# Mutating an antibody Fv against a DUF2922 domain-containing protein

The binder covered a surface of helices and loops on a DUF2922 domain-containing protein from Lactobacillales. The loops presented several acidic side chains and a tyrosine, while the helices offered a mix of hydrophobic, polar and charged residues.

Target sequence: MLKIKYENGGGTESIEYKSAADFLANQRLEVPDLEDYYKIVDVTLDGKPVELKDKTIIGLYKKFDNEDD

Starting Fv: VH: EVQLVESGGGLVKPGGSLKLSCTASGFDLDKKELSWVRQTPEKRLEWVAFIGGPDDETYYPDTVKGRFTISRDNAENTLYLQMSSLKSEDTAIYYCARIKMLSFSYWGLGTTLTVSS VL: DIQMTQSPSSLSASLGGRVTITCKASQDIDDILAWYQHKPGKGPRLLIHYASSSGPGIPSRFSGSGSGRDYSFSISNLEPEDVATYYCLQMQEGASFGAGTKLELK

Computed backbone of the complex, before any changes:
Amino acid sequence: MLKIKYENGGGTESIEYKSAADFLANQRLEVPDLEDYYKIVDVTLDGKPVELKDKTIIGLYKKFDNEDD
Amino acid sequence: EVQLVESGGGLVKPGGSLKLSCTASGFDLDKKELSWVRQTPEKRLEWVAFIGGPDDETYYPDTVKGRFTISRDNAENTLYLQMSSLKSEDTAIYYCARIKMLSFSYWGLGTTLTVSS
Amino acid sequence: DIQMTQSPSSLSASLGGRVTITCKASQDIDDILAWYQHKPGKGPRLLIHYASSSGPGIPSRFSGSGSGRDYSFSISNLEPEDVATYYCLQMQEGASFGAGTKLELK
């Protein structure tokens, strides 16, 4: 369970995905749930914090897209 | 289906002004990162305006800064490029594009501006 | 400003073959590089983003690689619809395109 708390300019919101793979698939859609520039307030994967150098949705995408390297 | 349709191109004399429009369908423009990109007669691609981020920040390359203004009207779901003090080197096909994944992910078909005496 | 040097300017290759196009950035662009296909009368089509990730609906015969300043794009199993001009784009700082590579089939 990936849980994301983010800021979209209009306030803080939350969204969940079953897995990192489901998040990646959503962001590849024509109209994904989240914009790349949204700032991440908090993110956990299966209850554990996810460490990010770039605390944005695109930063999270890059981390998971490259994680199997 | 995401579509972007540009309009408003034409023939303008040097020093003139023109406003381009880009109407979006399949998504709302609000909070989206968007750009105008042009293709010159030499087939080079150049970005000319950007709008996006939490406060609708705008950015321009030095070649057009002070002459071009990008804006959007969320109620009309339309992106604009107001161009003034036009020069012959502004002659190009102008595309509007949606930015996603640090790239221009969706493009319109373009509208042509010719600046000529 | 980041300059992109794209090579070669044109290619001719056979159906079913493989081609490789390169782009070199004037400074490190941290994999923030995309590849586009452009055909006359149409808008450019995103093929690869973030140096190596496929765009939506893009066949696996299109691939990208590289890091730092040096990036490559390949098309395998060339098909007639691949006749187009191809461009790289960096968006690490502003946006800069390569000069393009015209692909023809022979």

All structures here were computational models, and all binding outcomes were predictions drawn from them, not measurements. The prefixes H: and L: mark the binder's heavy and light chains, each numbered sequentially; unprefixed residues belong to the target. Each design was made from the best one so far, called the parent.

At the start, CDR-H1 and CDR-H2 met Tyr37, CDR-H3 reached from the acidic loop to Ile58 and Tyr61, and the light chain lay along Tyr61, Lys62 and Asp65.

## 1. H:Gly53 to Ser and H:Pro54 to Glu

Mutating H:Gly53 to Ser and H:Pro54 to Glu was predicted to reduce affinity sharply compared with the parent. In the parent's CDR-H2, the proline rested against Tyr37 and the glycine grazed it. The mutant could not be placed reliably. Added negative charge near an acidic loop may have hurt, as may the loss of glycine's flexibility.

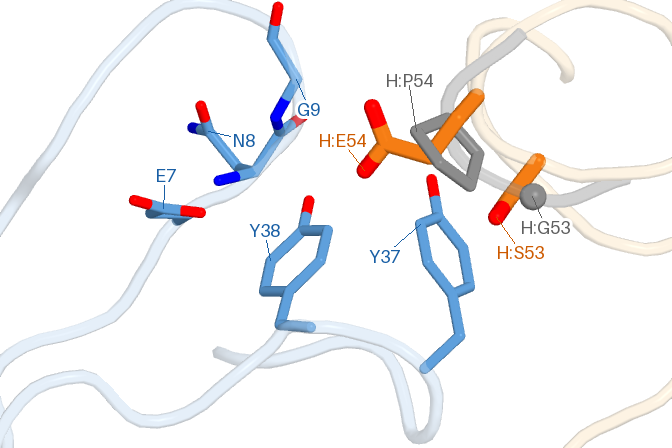
H:Gly53 to Ser and H:Pro54 to Glu overlaid on the parent's pose near Tyr37 and Tyr38, with old side chains gray, new ones orange and target residues blue. Only one of the repeated predictions is pictured each time, with dashes for its possible hydrogen bonds; the text follows the consensus of the predictions, so the two can differ.

## 2. H:Gly53 to His and L:Asp30 to Leu

Carrying H:Gly53 to His and L:Asp30 to Leu, the binder was expected to bind far worse than the parent. Its position on the target was uncertain. Histidine added bulk beside Tyr37, and leucine removed the CDR-L1 charge that had paired with Lys62. Either could have been responsible.

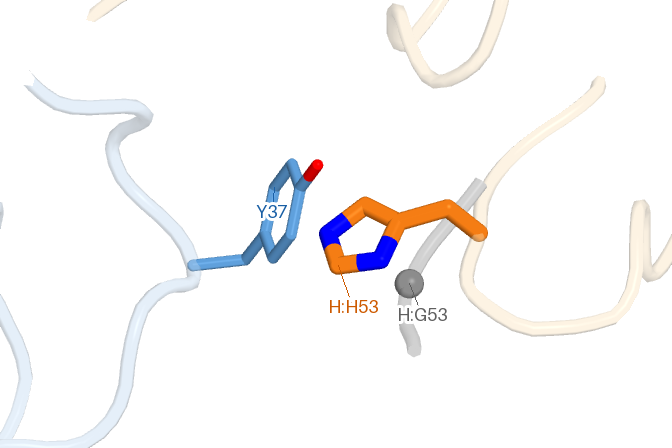
H:Gly53 to His beside Tyr37.

## 3. H:Lys31 to Trp

H:Lys31 to Trp was evaluated, and modelled binding was much weaker than the parent's. This CDR-H1 lysine had hydrogen-bonded to Tyr37 through its backbone. Tryptophan could in principle do the same, but no dependable complex emerged, suggesting that its large ring was hard to accommodate.

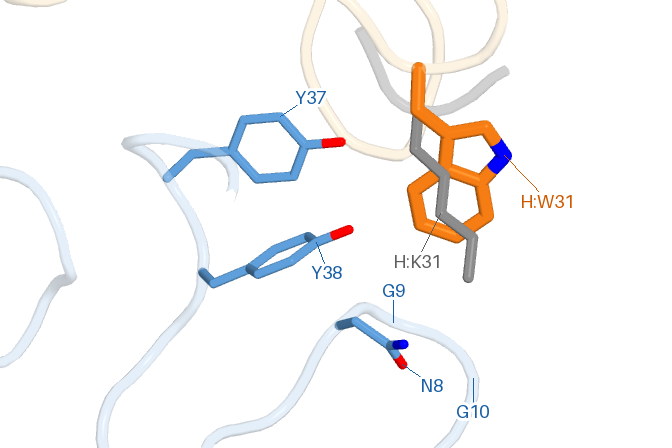
H:Lys31 to Trp near Asn8, Gly9, Tyr37 and Tyr38.

## 4. L:Ser53 to Tyr and L:Pro56 to Ser

Relative to the parent, L:Ser53 to Tyr with L:Pro56 to Ser was predicted to lower affinity. In CDR-L2, the original serine had hydrogen-bonded to Asp65, while the proline only brushed Arg28. Tyrosine may have held its hydroxyl too far out for that bond, but the mutant's placement was unreliable and neither mutation was isolated.

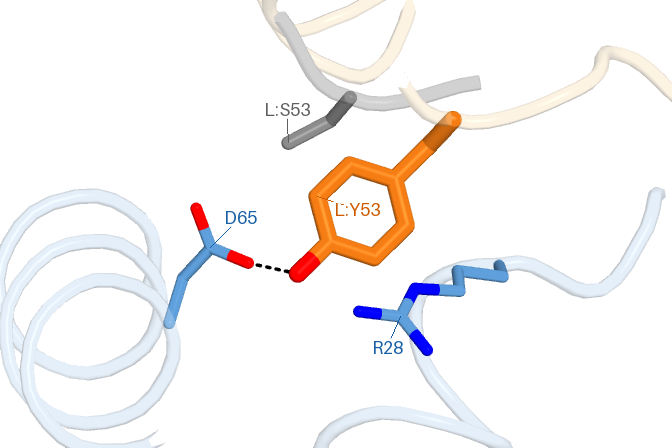
L:Ser53 to Tyr with Arg28 and Asp65.

## 5. H:Met101 to Leu

With H:Met101 to Leu, the binder was predicted to bind better than the parent. This CDR-H3 methionine had nestled among Gln27, Arg28 and Tyr61, its backbone hydrogen-bonded to Asp36. Leucine kept those contacts and also reached Ile58, while L:His49 gained a hydrogen bond to Tyr61. The branched tip probably filled the site more snugly. This design became the parent.

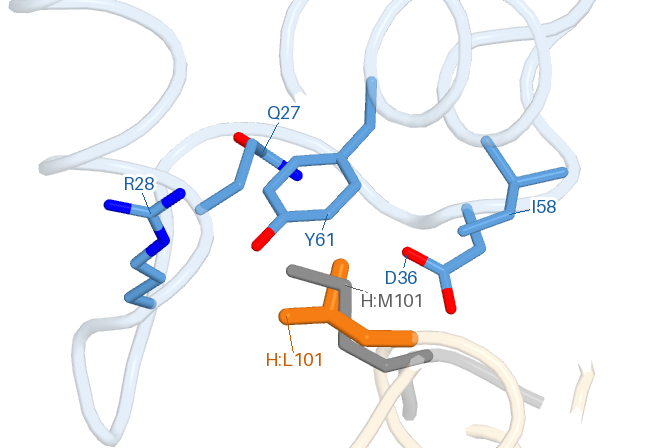
H:Met101 to Leu among Gln27, Arg28, Asp36, Ile58 and Tyr61.

## 6. H:Leu101 to Pro and L:Asp30 to Gln

H:Leu101 to Pro and L:Asp30 to Gln were evaluated together, and computed binding fell far below the parent's. The model gave no trustworthy arrangement. Proline restricts the backbone and lacks an amide hydrogen, so it may have disturbed the bond to Asp36 along with leucine's packing. Neutral glutamine also could not form a salt bridge with Lys62.

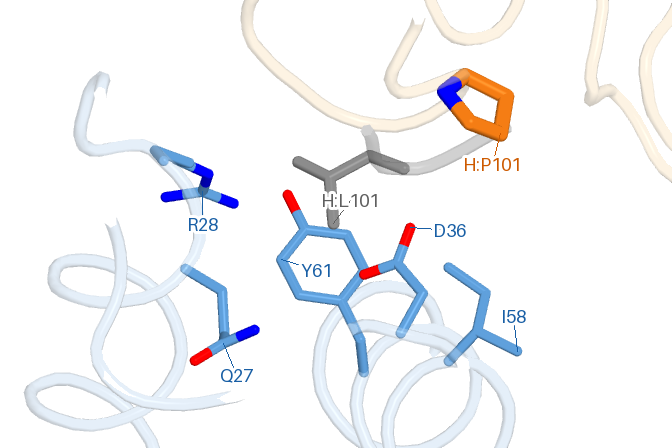
H:Leu101 to Pro near Arg28, Asp36 and Tyr61.

## 7. H:Lys32 to His and H:Pro54 to Leu

Mutating H:Lys32 to His and H:Pro54 to Leu was predicted to cut affinity greatly against the parent. The lysine's salt bridge with Glu35 gave way to a hydrogen bond from histidine. H:Arg98 also lost its bridge to Glu35, gaining a bond to the Glu30 backbone. Since leucine still touched Tyr37, lost charge pairing seemed the likelier cause, though this was not tested separately.

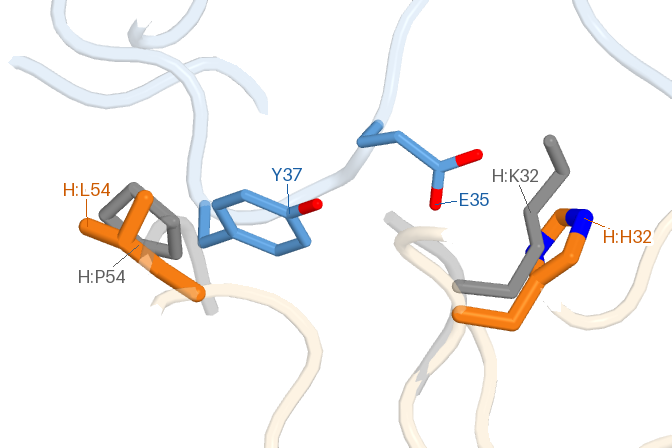
H:Lys32 to His and H:Pro54 to Leu with Glu35 and Tyr37.

## 8. H:Glu33 to Phe and L:Asp30 to Leu

Carrying H:Glu33 to Phe and L:Asp30 to Leu, the binder was computed to bind far worse than the parent. The glutamate had leaned on Tyr37, close to the like charge of Asp36. Phenylalanine removed that apparent repulsion but scarcely met Tyr37, and H:Lys31 lost its backbone bond there. On the light chain, leucine gave up the Lys62 salt bridge with no lasting contact in return. Either site could have contributed.

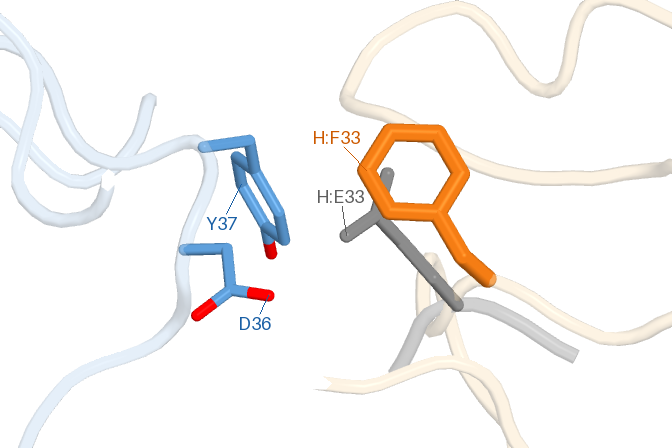
H:Glu33 to Phe beside Asp36 and Tyr37.

## 9. H:Leu101 to Ile

H:Leu101 to Ile was evaluated, and the design was predicted to bind more weakly than the parent. Isoleucine retained Arg28, Tyr61 and the backbone bond to Asp36, but lost Gln27 and Ile58. Because these side chains are isomers, the result pointed to shape: branching next to the backbone apparently filled the site less well.

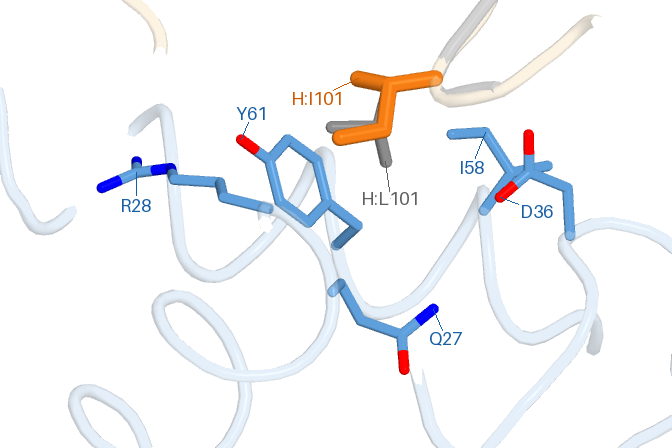
H:Leu101 to Ile among Gln27, Arg28, Ile58 and Tyr61.

## 10. H:Leu101 to Gly and L:Pro56 to Lys

Compared with the parent, H:Leu101 to Gly with L:Pro56 to Lys was predicted to reduce affinity severely. No convincing complex was found. Glycine removed the side chain lodged against Ile58 and Tyr61, and lysine introduced positive charge near Arg28. Both were plausible liabilities.

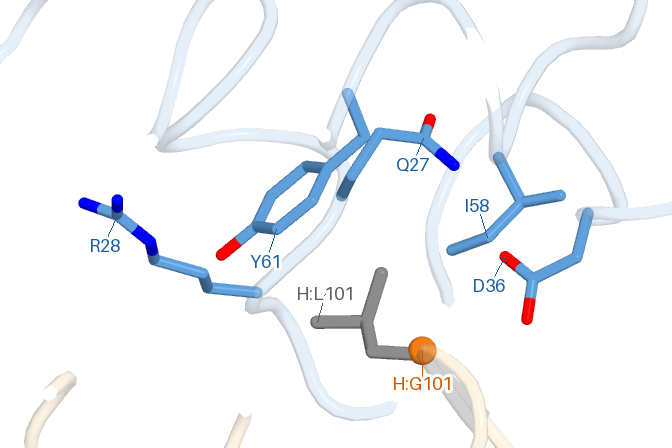
H:Leu101 to Gly overlaid on the parent's pose near Arg28, Ile58 and Tyr61.

## 11. H:Pro54 to Lys

Bearing H:Pro54 to Lys, the binder was expected to bind better than the parent. Lysine lay against Tyr37 as proline had, and neighbouring H:Gly53 gained a backbone hydrogen bond to that tyrosine. Releasing the proline ring may have let CDR-H2 settle, and positive charge may have suited the acidic surroundings, although no new salt bridge appeared. The mutation was carried forward.

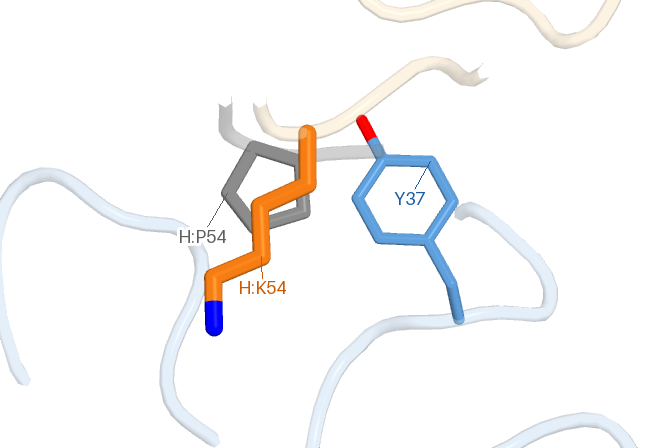
H:Pro54 to Lys beside Tyr37.

## 12. H:Lys100 to Arg

H:Lys100 to Arg was evaluated and gave weaker predicted binding than the parent. Like lysine at this CDR-H3 position, arginine hydrogen-bonded to the backbones of Gln27 and Leu29 and touched Pro32. However, H:Leu101 lost contact with Gln27, and H:Tyr106 with Glu30. The broader guanidinium group seemed to fit at its neighbours' expense.

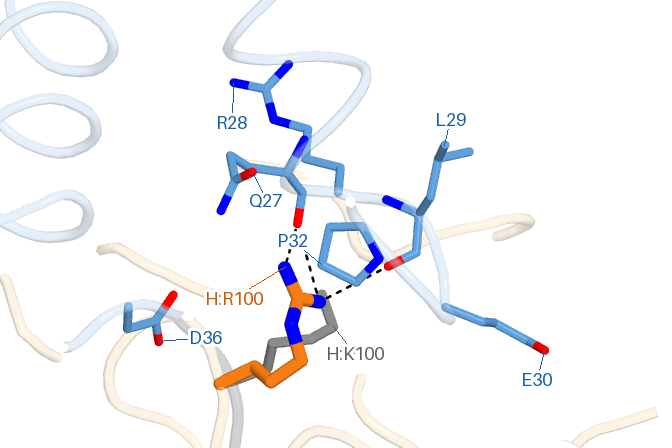
H:Lys100 to Arg with Gln27, Leu29, Glu30 and Pro32.

## 13. H:Lys31 to Gly

H:Lys31 to Gly was predicted to leave affinity about level with the parent's. Glycine preserved the backbone hydrogen bond to Tyr37, suggesting that the lysine side chain had added little. The parent was retained.

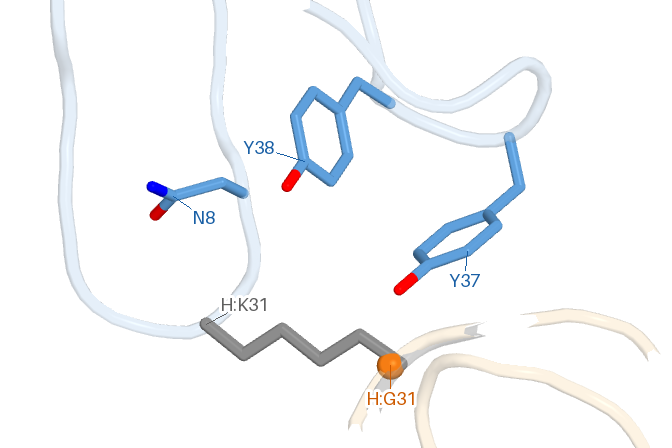
H:Lys31 to Gly near Asn8, Tyr37 and Tyr38.

## 14. H:Lys100 to Glu

Carrying H:Lys100 to Glu, the binder was predicted to bind far worse than the parent. It could not be positioned with any certainty. Lysine had donated hydrogen bonds to the backbone carbonyls of Gln27 and Leu29. A carboxylate cannot do that, and it was probably also repelled by the acidic loop.

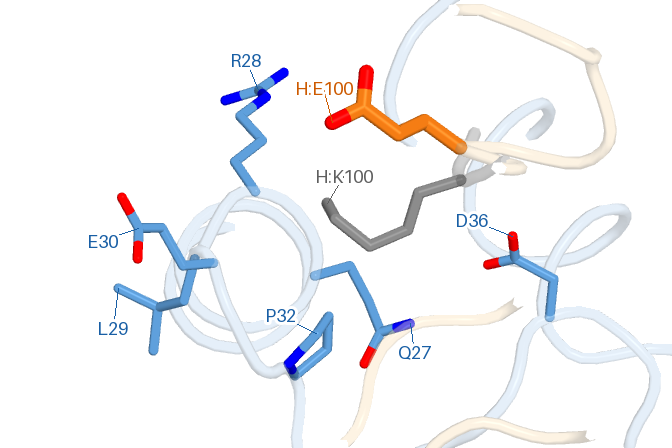
H:Lys100 to Glu near Gln27, Leu29, Glu30 and Asp36.

## 15. L:Asp30 to Tyr

L:Asp30 to Tyr was evaluated, and computed binding was much weaker than the parent's. Aspartate had held Lys62 through a salt bridge and a backbone hydrogen bond, whereas tyrosine made no persistent contact. This single mutation suggested that a small acidic residue suited the position better than a bulky neutral one.

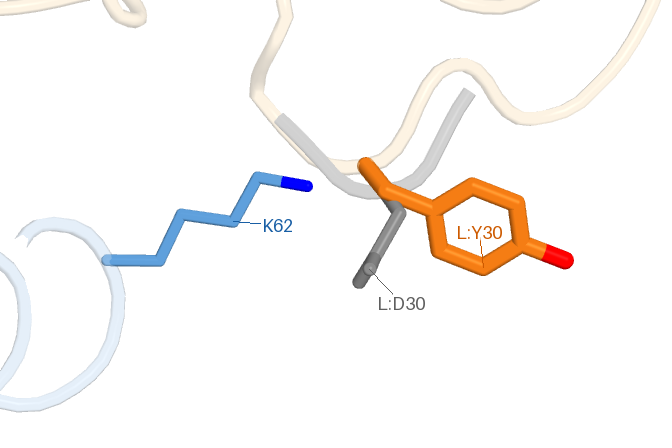
L:Asp30 to Tyr with Lys62.

## 16. H:Ile99 to Val and L:Ser53 to Thr

Together, H:Ile99 to Val and L:Ser53 to Thr were predicted to enhance affinity over the parent. Neither residue at the heavy-chain position consistently touched the target. Threonine kept the hydrogen bond to Asp65 and added close packing against it, and L:Tyr50 gained contact with Asp65 while losing Ile58. L:Asp30 lost its bonds to Lys62, so that salt bridge was evidently dispensable here. Threonine offered the more visible explanation, but valine could have acted indirectly through CDR-H3. Both mutations were kept.

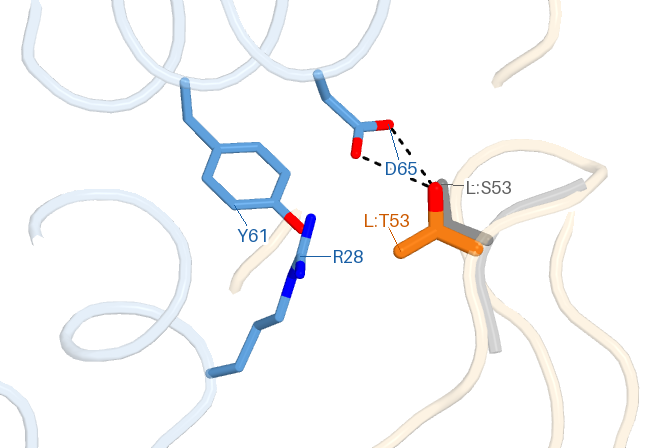
L:Ser53 to Thr near Arg28, Tyr61 and Asp65.

## 17. H:Lys31 to Gly and H:Leu102 to Met

With H:Lys31 to Gly and H:Leu102 to Met, the binder was expected to bind better than the parent. Glycine again kept the backbone bond to Tyr37, and methionine lay against Ile58 and Lys62 just as leucine had, so the contacts did not explain the gain. Glycine's neutral result in an earlier parent pointed tentatively to the more flexible methionine. Both mutations were kept.

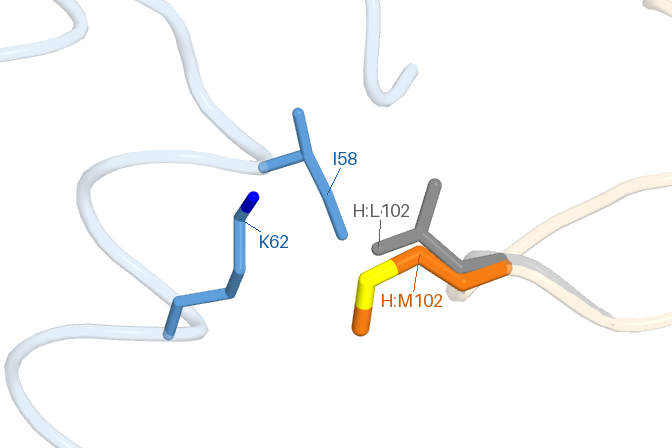
H:Leu102 to Met beside Ile58 and Lys62.

## The final design and what the predictions favored

Design 17 was the best overall, with a confidently modelled interface and far better predicted binding than the start. It carried H:Lys31 to Gly, H:Pro54 to Lys, H:Ile99 to Val, H:Met101 to Leu, H:Leu102 to Met and L:Ser53 to Thr.

Final Fv: VH: EVQLVESGGGLVKPGGSLKLSCTASGFDLDGKELSWVRQTPEKRLEWVAFIGGKDDETYYPDTVKGRFTISRDNAENTLYLQMSSLKSEDTAIYYCARVKLMSFSYWGLGTTLTVSS VL: DIQMTQSPSSLSASLGGRVTITCKASQDIDDILAWYQHKPGKGPRLLIHYASTSGPGIPSRFSGSGSGRDYSFSISNLEPEDVATYYCLQMQEGASFGAGTKLELK

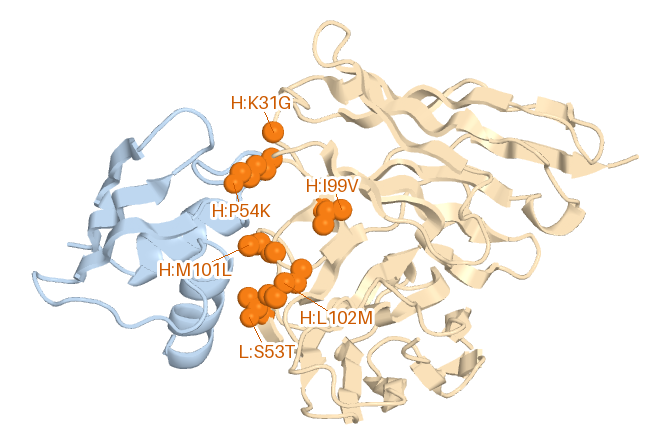
The whole final complex, with the target pale blue, the binder pale orange and side chains that differ from the start as orange spheres.

The predictions favored a closely fitted CDR-H3: the slim, positive H:Lys100 at the backbones of Gln27 and Leu29, the hydrophobic H:Leu101 among Gln27, Arg28 and Tyr61, and the flexible, nonpolar H:Met102 against Ile58 and Lys62. Even arginine for H:Lys100 or isoleucine for H:Leu101 lowered predicted affinity.

At the acidic loop, they favored positive H:Lys32 and H:Arg98 near Glu35, with Tyr37 surrounded by H:Glu33, H:Lys54 and the backbone of H:Gly31. On the light chain, they favored a small hydroxyl side chain, L:Thr53, facing Asp65. Every design replacing L:Asp30 fared far worse, although its salt bridge did not persist.

The clearest things to avoid were negative charge in place of H:Lys100 and large aromatics in place of H:Gly31 or L:Asp30. Enlarging H:Gly53, making H:Glu33 aromatic, or replacing H:Leu101 with proline or glycine also looked unfavorable, though that evidence came only from paired mutations.